# Reshaping a minibinder for a Methylorubrum DUF6173 protein

We start with a helical minibinder of 63 residues that the prediction cannot place with confidence on its target, a DUF6173 family protein from Methylorubrum. All structures and binding outcomes here are computed, not measured.

Target sequence: MQFISSNYNKSEVKEQTDISRESHEQKKSSDENAASKHTFIALINAVRIFELSLDHMHEIGAYFVSDAGGRTFHVRRISQSGSLIIFEGMFDGHPIHLVKHHTQVNIALIALPKINTEPARIGFVAGD

Starting binder: SMLEESMENAKKIYDSLLKRYKKVSKENKDGDPDLDEQLKNIKFKMDVFKDNYDDLSEVKAAQ

This is the structural model for those sequences.
């Protein structure tokens, strides 16, 4: 008698487990994207507050530490793509893309002399 | 929320800068170079906070 009951429950248990696993994976992905966007929003605010301290002769740059020592570059755009924050700019006349996981964004903002007639301001592009 | 609070703050600061811009602009009917420089710097800061608001608005739209 009890053995027959467990066959029906086994089919229901498997279906419930699959639904629960799917929901858990969607929540993890949503949580990671939300955390990345929270970092991105904080970065927008920090950058704009720093730009407030500049005059019209200066523009924002970034300082990143690497194995070869610290480098500065003129930052032009910051984007968010899933868990990644991407810093795009110009280093010594060459394009540079610095790709970081949102939990590993460790940068210093620096005031640099403007390159062109008008100081550049950073553009921000959010991901889905 | 943090996003909506950030947007409200950017707008508040922009509006404060706009009031200052209008006041200095009124005082600068004669084209004083010192007031011209002040207007340039106020306008630059207004553009910064307008960009802040617009950037955050794009994040909101992407949610």
């Amino acid at each position: 008698m009890q053995f027959i009951s467990s066959n029906y429950n086994k089919s229901e248990v498997k279906e419930q487990t699959d639904i629960s696993r799917e929901s858990h994976e969607q929540k993890k992905s949503s949580d990671e994207n939300a955390a990345s966007k929270h970092t991105f929003i904080a970065l927008i605010n920090a950058v704009r507050i720093f730009e407030l301290s500049l005059d019209h002769m200066h523009e924002i740059g970034a300082y990143f530490v690497s194995d070869a020592g610290g480098r500065t570059f003129h930052v032009r755009r910051i984007s968010q793509s899933g868990s990644l924050i991407i810093f795009e700019g110009m280093f010594d006349g060459h394009p540079i893309h610095l790709v970081k996981h949102h939990t590993q964004v460790n940068i210093a903002l620096i005031a640099l002399p403007k390159i062109n007639t008008e100081p550049a301001r950073i553009g921000f592009v959010a991901g889905d | 929320s943090m996003l909506e609070e950030s947007m409200e703050n950017a707008k508040k600061i922009y509006d404060s800068l706009l009031k200052r811009y209008k006041k200095v602009s009124k005082e600068n009917k004669d084209g004083d170079p010192d007031l011209d420089e002040q207007l340039k710097n106020i306008k630059f800061k207004m553009d910064v906070f307008k960009d802040n608001y617009d950037d955050l608005s794009e994040v909101k739209a992407a949610q």

Each variant adds mutations to the current lead, the best design so far, and is compared with it. Mutations always refer to the binder.

## 1. E37H and L56I

Q: In helix 2, Glu37 gives up its charge and Leu56 becomes its isomer, isoleucine. Neither has a known partner on the target. What do E37H and L56I do?

A: The variant ranks about level with the starting design, which stays the current lead. Its position on the target is just as uncertain.

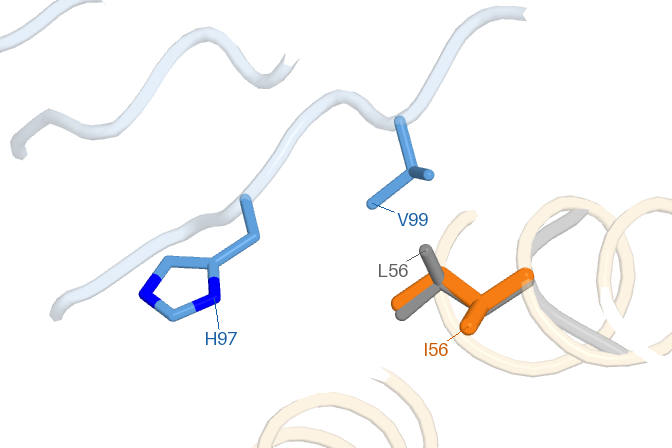
L56I near target His97 and Val99, with the old binder laid onto the new pose; close-ups show the old side chain in gray, the new in orange and target residues in blue. These views use one predicted model apiece and draw its polar contacts as dashes; the text follows the consensus of the predictions, so the two can differ.

## 2. L3R and D55A

Q: L3R puts a positive charge on helix 1, and D55A removes a negative one from helix 2. With no reliable contacts to go on, what would you guess?

A: The pair comes out behind in the prediction. The binder still lacks a clear placement, so contacts cannot say which mutation is responsible.

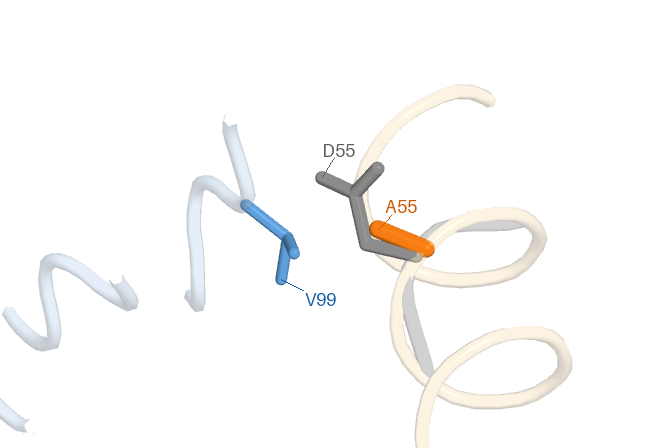
D55A near target Val99, with the old binder overlaid on the new pose.

## 3. F44P and L56E

Q: F44P and L56E replace two hydrophobic residues of helix 2, neither with an established contact. How do proline and glutamate fare?

A: They rank lower, and the placement remains unresolved. Proline lacks the backbone NH that helical hydrogen bonds need and may disturb helix 2, although L56E could also contribute.

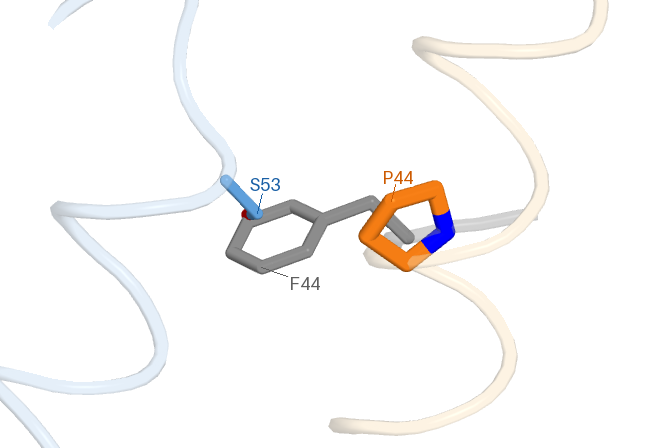
F44P near target Ser53, with the old binder overlaid on the new pose.

## 4. D47T

Q: Binder Asp47, in helix 2, has no dependable partner. What happens when D47T makes it neutral?

A: The mutation is predicted to diminish binding. No trustworthy interface emerges to explain why, though threonine's branching next to the backbone tends to suit helices poorly.

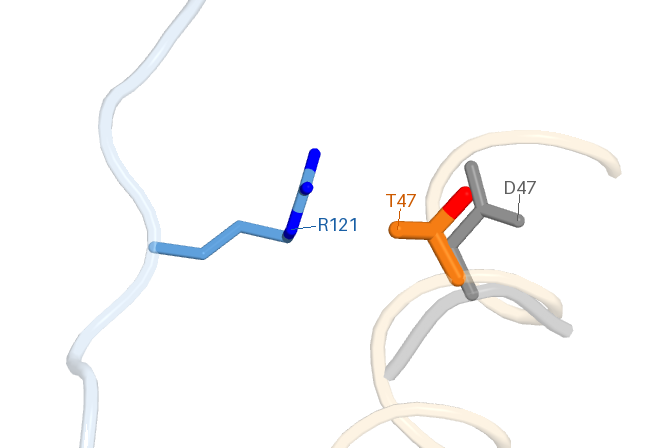
D47T beside target Arg121.

## 5. D47G

Q: Suppose D47G removes that same side chain altogether. What then?

A: Predicted binding is essentially unchanged, the placement stays doubtful, and the mutation is not kept. Glycine also removes the charge, so charge loss alone probably does not explain the threonine result.

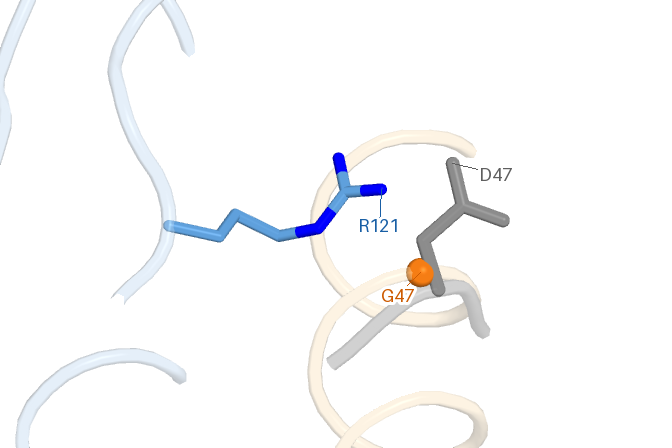
D47G beside target Arg121.

## 6. K45Y

Q: K45Y trades a flexible lysine on helix 2, its contacts undefined, for an aromatic ring. Which way does the ranking move?

A: The variant ranks lower than the starting design. Without a credible arrangement of the two chains, the cause stays open.

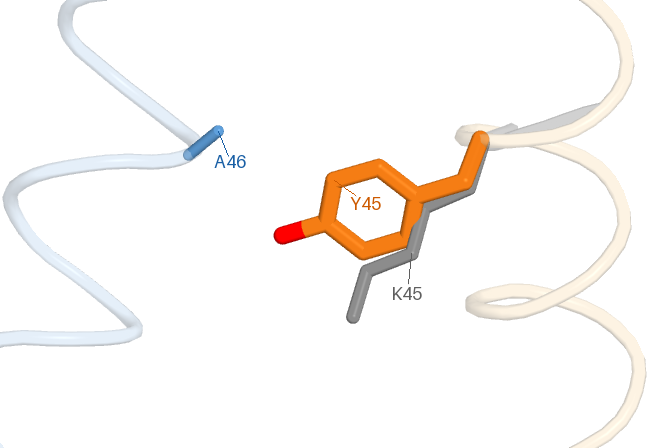
K45Y near target Ala46, with the old binder overlaid on the new pose.

## 7. V48I and V59I

Q: V48I and V59I each add one carbon to a helix 2 valine with no assignable contacts. What follows?

A: The pair is predicted to stabilize the complex and becomes the current lead. The binder now has a defined seat: its Ile48 rests against target Glu51 and Arg121, and its Ile59 against target Ala126. The extra nonpolar surface plausibly anchors the helix at two points, though the mutations' shares cannot be separated.

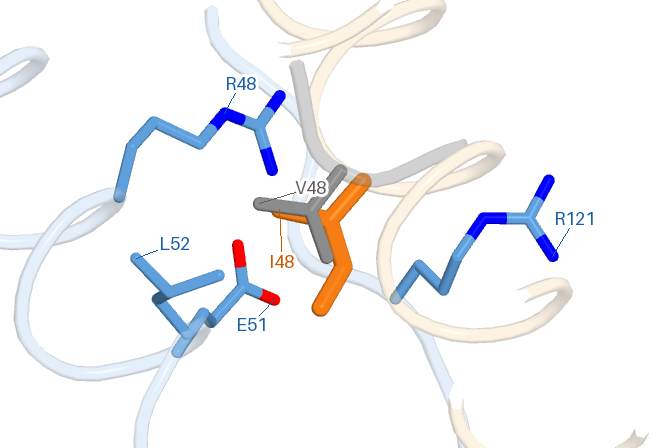
V48I among target Arg48, Glu51, Leu52 and Arg121.

## 8. M2L and N52S

Q: Met2 in helix 1 nestles against target His38, Ile41 and Ala42, while Asn52 in helix 2 meets target Arg48. What do M2L and N52S bring?

A: This variant comes out ahead in the prediction, and both mutations carry forward. Each new residue keeps the old partners, and binder Ile59 now also reaches target Ile41. Leucine, less flexible than methionine, may suit this largely nonpolar patch, or the smaller serine may let helix 2 settle closer.

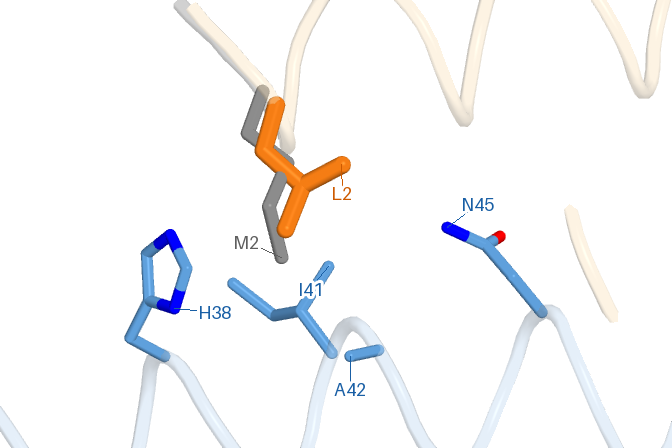
M2L with target His38, Ile41, Ala42 and Asn45.

## 9. S6D

Q: Ser6 in helix 1 hydrogen-bonds to target Asn45. How does S6D, with a larger, charged hydrogen-bond acceptor, compare?

A: It is expected to reduce affinity sharply. The binder loses its well-defined placement. The site probably needs a small, neutral group, since a carboxylate takes more room and is costly to strip of water.

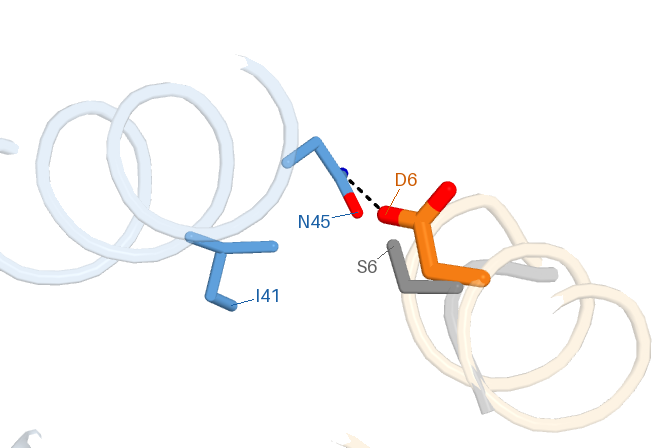
S6D beside target Ile41 and Asn45.

## 10. S6A and F49Y

Q: S6A removes the hydroxyl that bonds to target Asn45. F49Y adds one to a helix 2 ring lying against target Arg48 and Leu52. What is the net effect?

A: The variant ranks far lower and can no longer be positioned reliably. Losing the hydrogen bond, pushing a polar group into nonpolar packing, or both could be responsible.

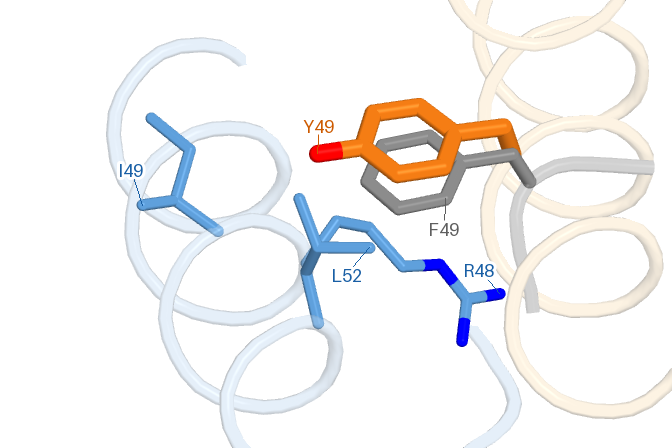
F49Y with target Arg48, Ile49 and Leu52.

## 11. I59L

Q: Ile59, late in helix 2, sits against target Phe40, Ile41 and Ala126. I59L moves its branch point by one carbon. Does that register?

A: Yes, it is predicted to destabilize the complex greatly. Leucine only grazes those three residues, and binder Asp55 loses its hydrogen bond to the backbone of target Phe124. This patch appears to select for shape as well as hydrophobicity.

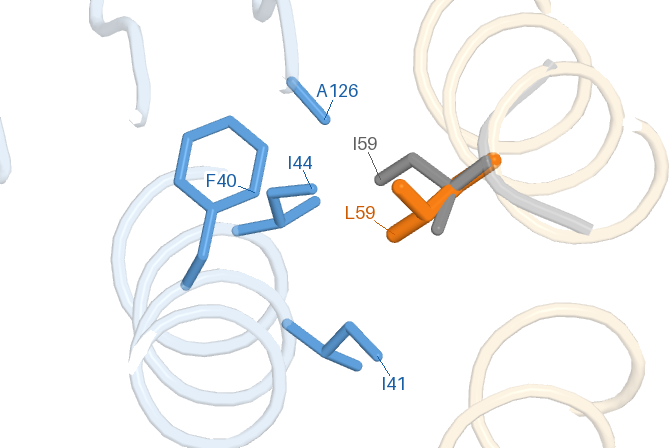
I59L among target Phe40, Ile41, Ile44 and Ala126.

## 12. E37Q

Q: Glu37 in helix 2 leans on target His56 and hydrogen-bonds to it. What if E37Q keeps the shape but drops the charge?

A: The variant comes out behind in the prediction. Glutamine retains both contacts, binder Asn41 gains a hydrogen bond to target His56, and binder Asp47 gains a salt bridge to target Arg121. Binder Asp55, however, loses its bond to the target's Phe124 backbone. That loss, or the missing charge, may outweigh the gains.

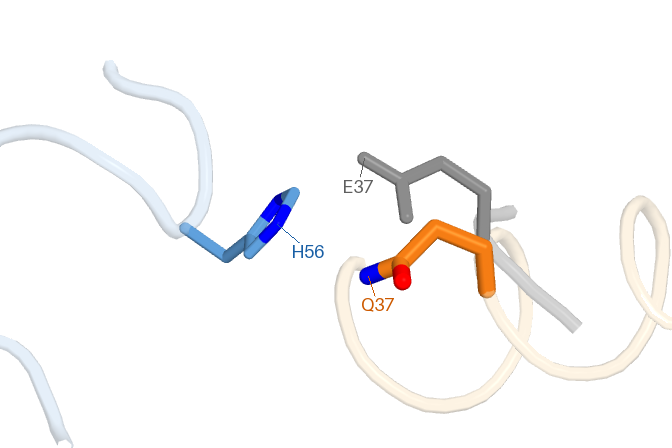
E37Q beside target His56.

## 13. F44I

Q: Phe44 in helix 2 spreads across target Leu54, Asp55, His56 and Pro119. How does the more compact hydrophobe of F44I do?

A: It is predicted to diminish binding. Isoleucine makes no lasting target contact. Binder Lys40 lets go of target His56, and binder Asn41 of target Asp55 and the His56 backbone, although binder Ile48 picks up target Arg121. Isoleucine likely lacks the reach to engage these loops.

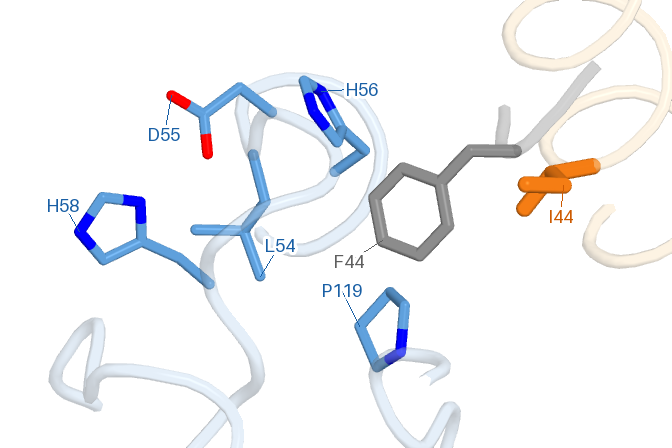
F44I with target Leu54, Asp55, His56, His58 and Pro119.

## 14. K40D and D51Y

Q: On helix 2, Lys40 touches target His56, and Asp51 forms a salt bridge with target Arg121. What comes of reversing one charge with K40D and replacing the other with D51Y?

A: The pair falls far behind in the prediction, leaving the binder without a dependable position. Tyrosine cannot form the salt bridge, which is a plausible cause, but the charge reversal may matter too.

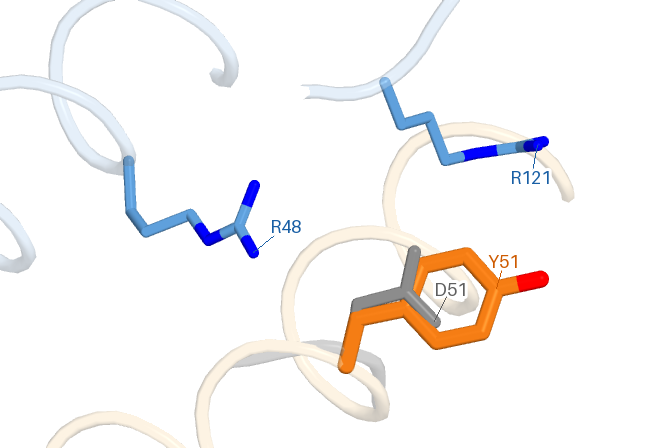
D51Y beside target Arg48 and Arg121.

## 15. L3A and E37D

Q: Leu3 in helix 1 contacts target Ile41, and Glu37 in helix 2 engages target His56. What happens when L3A and E37D shorten both?

A: Together they are expected to reduce affinity. Alanine hardly reaches target Ile41, and aspartate keeps the hydrogen bond to target His56 but loses the packing. Binder Ile48 gains contact with target Arg121, apparently too little to offset thinner packing at one or both sites.

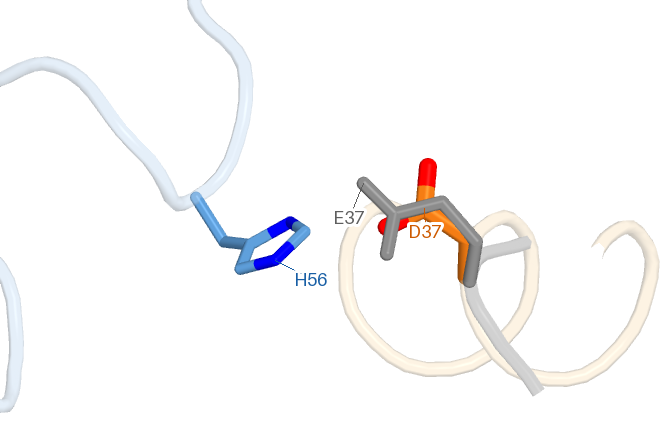
E37D beside target His56.

## 16. N41D and I48V

Q: In helix 2, Asn41 touches target Asp55 and bonds to the target's His56 backbone, while Ile48 rests on target Glu51. Where do N41D and I48V land?

A: They rank lower than the current lead. The aspartate keeps the backbone bond and now lies against target His56, and the valine meets target Glu51 and Arg121. Binder Phe44 trades target Leu54 and Asp55 for Arg121, and binder Glu37 stops packing against target His56. Repulsion from target Asp55 or the smaller valine may shift the helix.

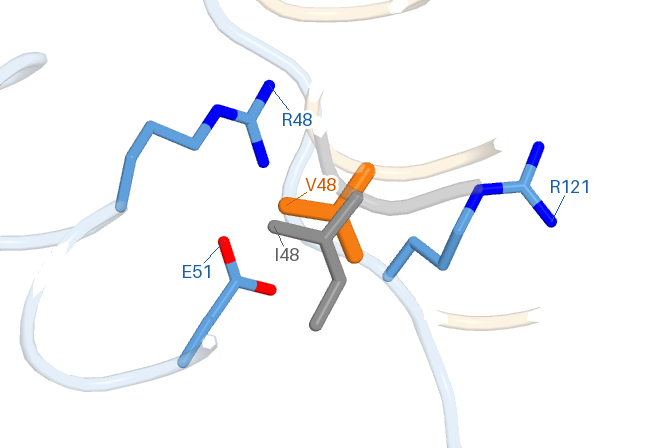
I48V with target Arg48, Glu51 and Arg121.

## 17. N9Q and F44R

Q: Asn9 in helix 1 has no consistent partner, whereas binder Phe44 covers target Leu54, Asp55, His56 and Pro119. What do you expect from N9Q and F44R?

A: The pair is predicted to boost binding and becomes the current lead. Glutamine just brushes target Asn45 and Ile49, and arginine retains only target Pro119. Binder Glu37 and Lys40 lose packing with target His56, as does binder Asn41 with target Asp55.

In exchange, binder Lys40 forms a salt bridge with target Glu118, and binder Lys45 bonds to the backbone of target Leu54. These polar links may repay the lost packing, and arginine has reach that isoleucine lacks, but neither mutation is tested alone.

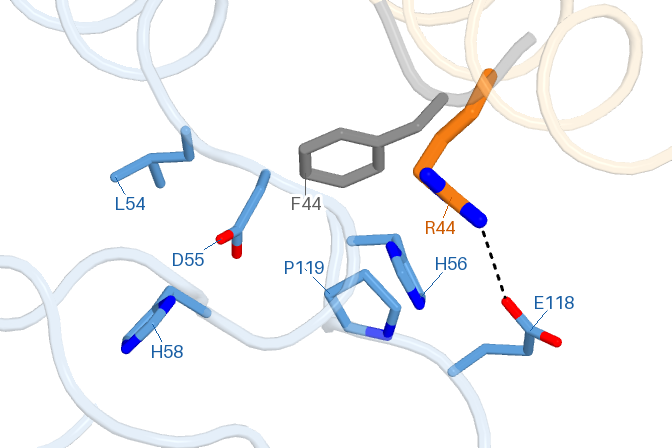
F44R with target Leu54, Asp55, His56, His58, Glu118 and Pro119.

## 18. S6T and D51E

Q: Binder Ser6 bonds to target Asn45, and binder Asp51 pairs with target Arg121. S6T and D51E preserve each functional group and add a carbon. How does the complex respond?

A: Predicted binding is greatly diminished. Threonine presses against target Ile41 and Asn45 without the hydrogen bond, and glutamate only skims target Arg48 and Arg121, with no salt bridge. Both interactions seem to need precise geometry, and either loss could dominate.

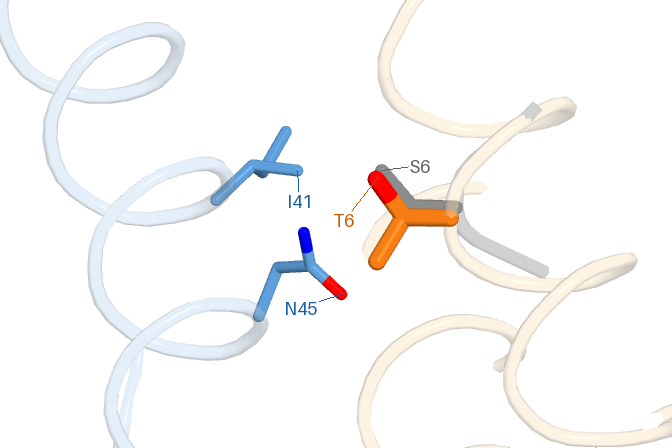
S6T beside target Ile41 and Asn45.

## 19. D55V

Q: In the current lead, Asp55 of helix 2 forms a salt bridge with target Arg48. What does making it nonpolar with D55V do?

A: It is expected to enhance affinity, and it is kept. Valine settles against target Phe124, while target Arg48 hydrogen-bonds to the backbone of binder Ile48. Binder Lys40, Arg44 and Lys45 lose their respective links to target Glu118, Pro119 and Leu54. Covering an aromatic ring may be worth more here than the charge pair, especially as target Arg48 finds another partner.

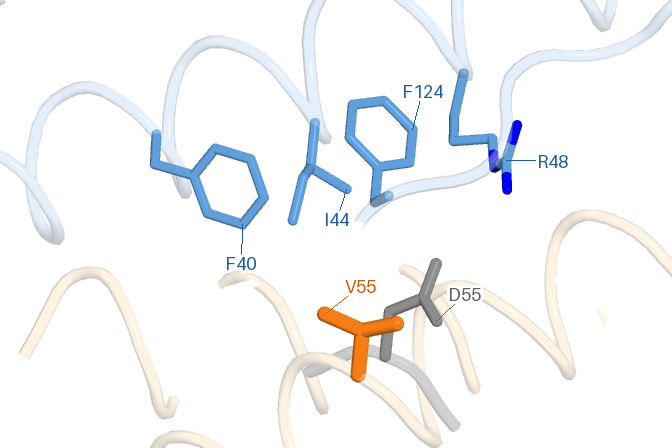
D55V among target Phe40, Ile44, Arg48 and Phe124.

## What this target wants from a binder

Variant 19 is the best design overall, carrying M2L, N9Q, F44R, V48I, N52S, D55V and V59I. It ranks far higher than the start, and its interface is predicted with confidence.

Final binder: SLLEESMEQAKKIYDSLLKRYKKVSKENKDGDPDLDEQLKNIKRKMDIFKDSYDVLSEIKAAQ

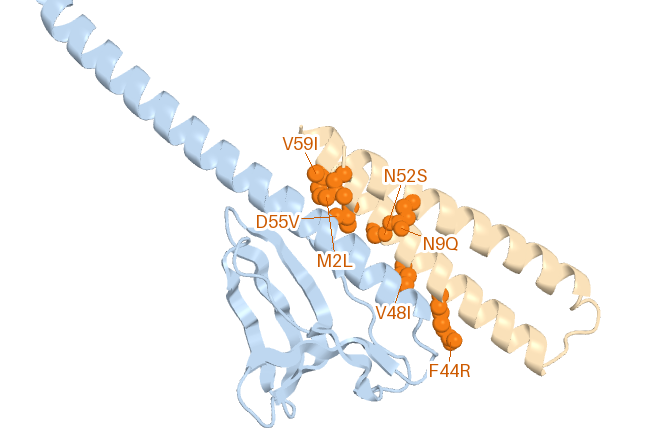
The whole final complex, with the target in pale blue, the binder in pale orange and side chains that differ from the start as orange spheres.

The predictions favor well-fitted hydrophobic side chains around target Ile41, supplied by binder Leu2, Leu3, Leu56 and Ile59. Single mutations give the clearest support to isoleucine over leucine at binder position 59, which also meets target Lys37, Phe40 and Ala126, and to valine over aspartate at 55, facing target Phe124.

Further along the target helix, they favor serine at binder position 6, bonded to target Asn45. Every variant replacing it ranks far lower, though only S6D is tested alone. Binder Ile48 and Phe49 provide bulky nonpolar packing around target Arg48, extending to Arg121 and Leu52 respectively, and binder Lys45 bonds to the target's Leu52 backbone.

Toward the target's loops, reach seems to count: binder Arg44 ends up hydrogen-bonded to target His56 and salt-bridged to target Glu118. The predictions also favor keeping binder Glu37 and, on evidence from paired mutations only, Asp51, although neither is among the final contacts.

They disfavor charge at binder position 6, a short branched residue at 44, and the assumption that a chemically similar side chain will fit the same space.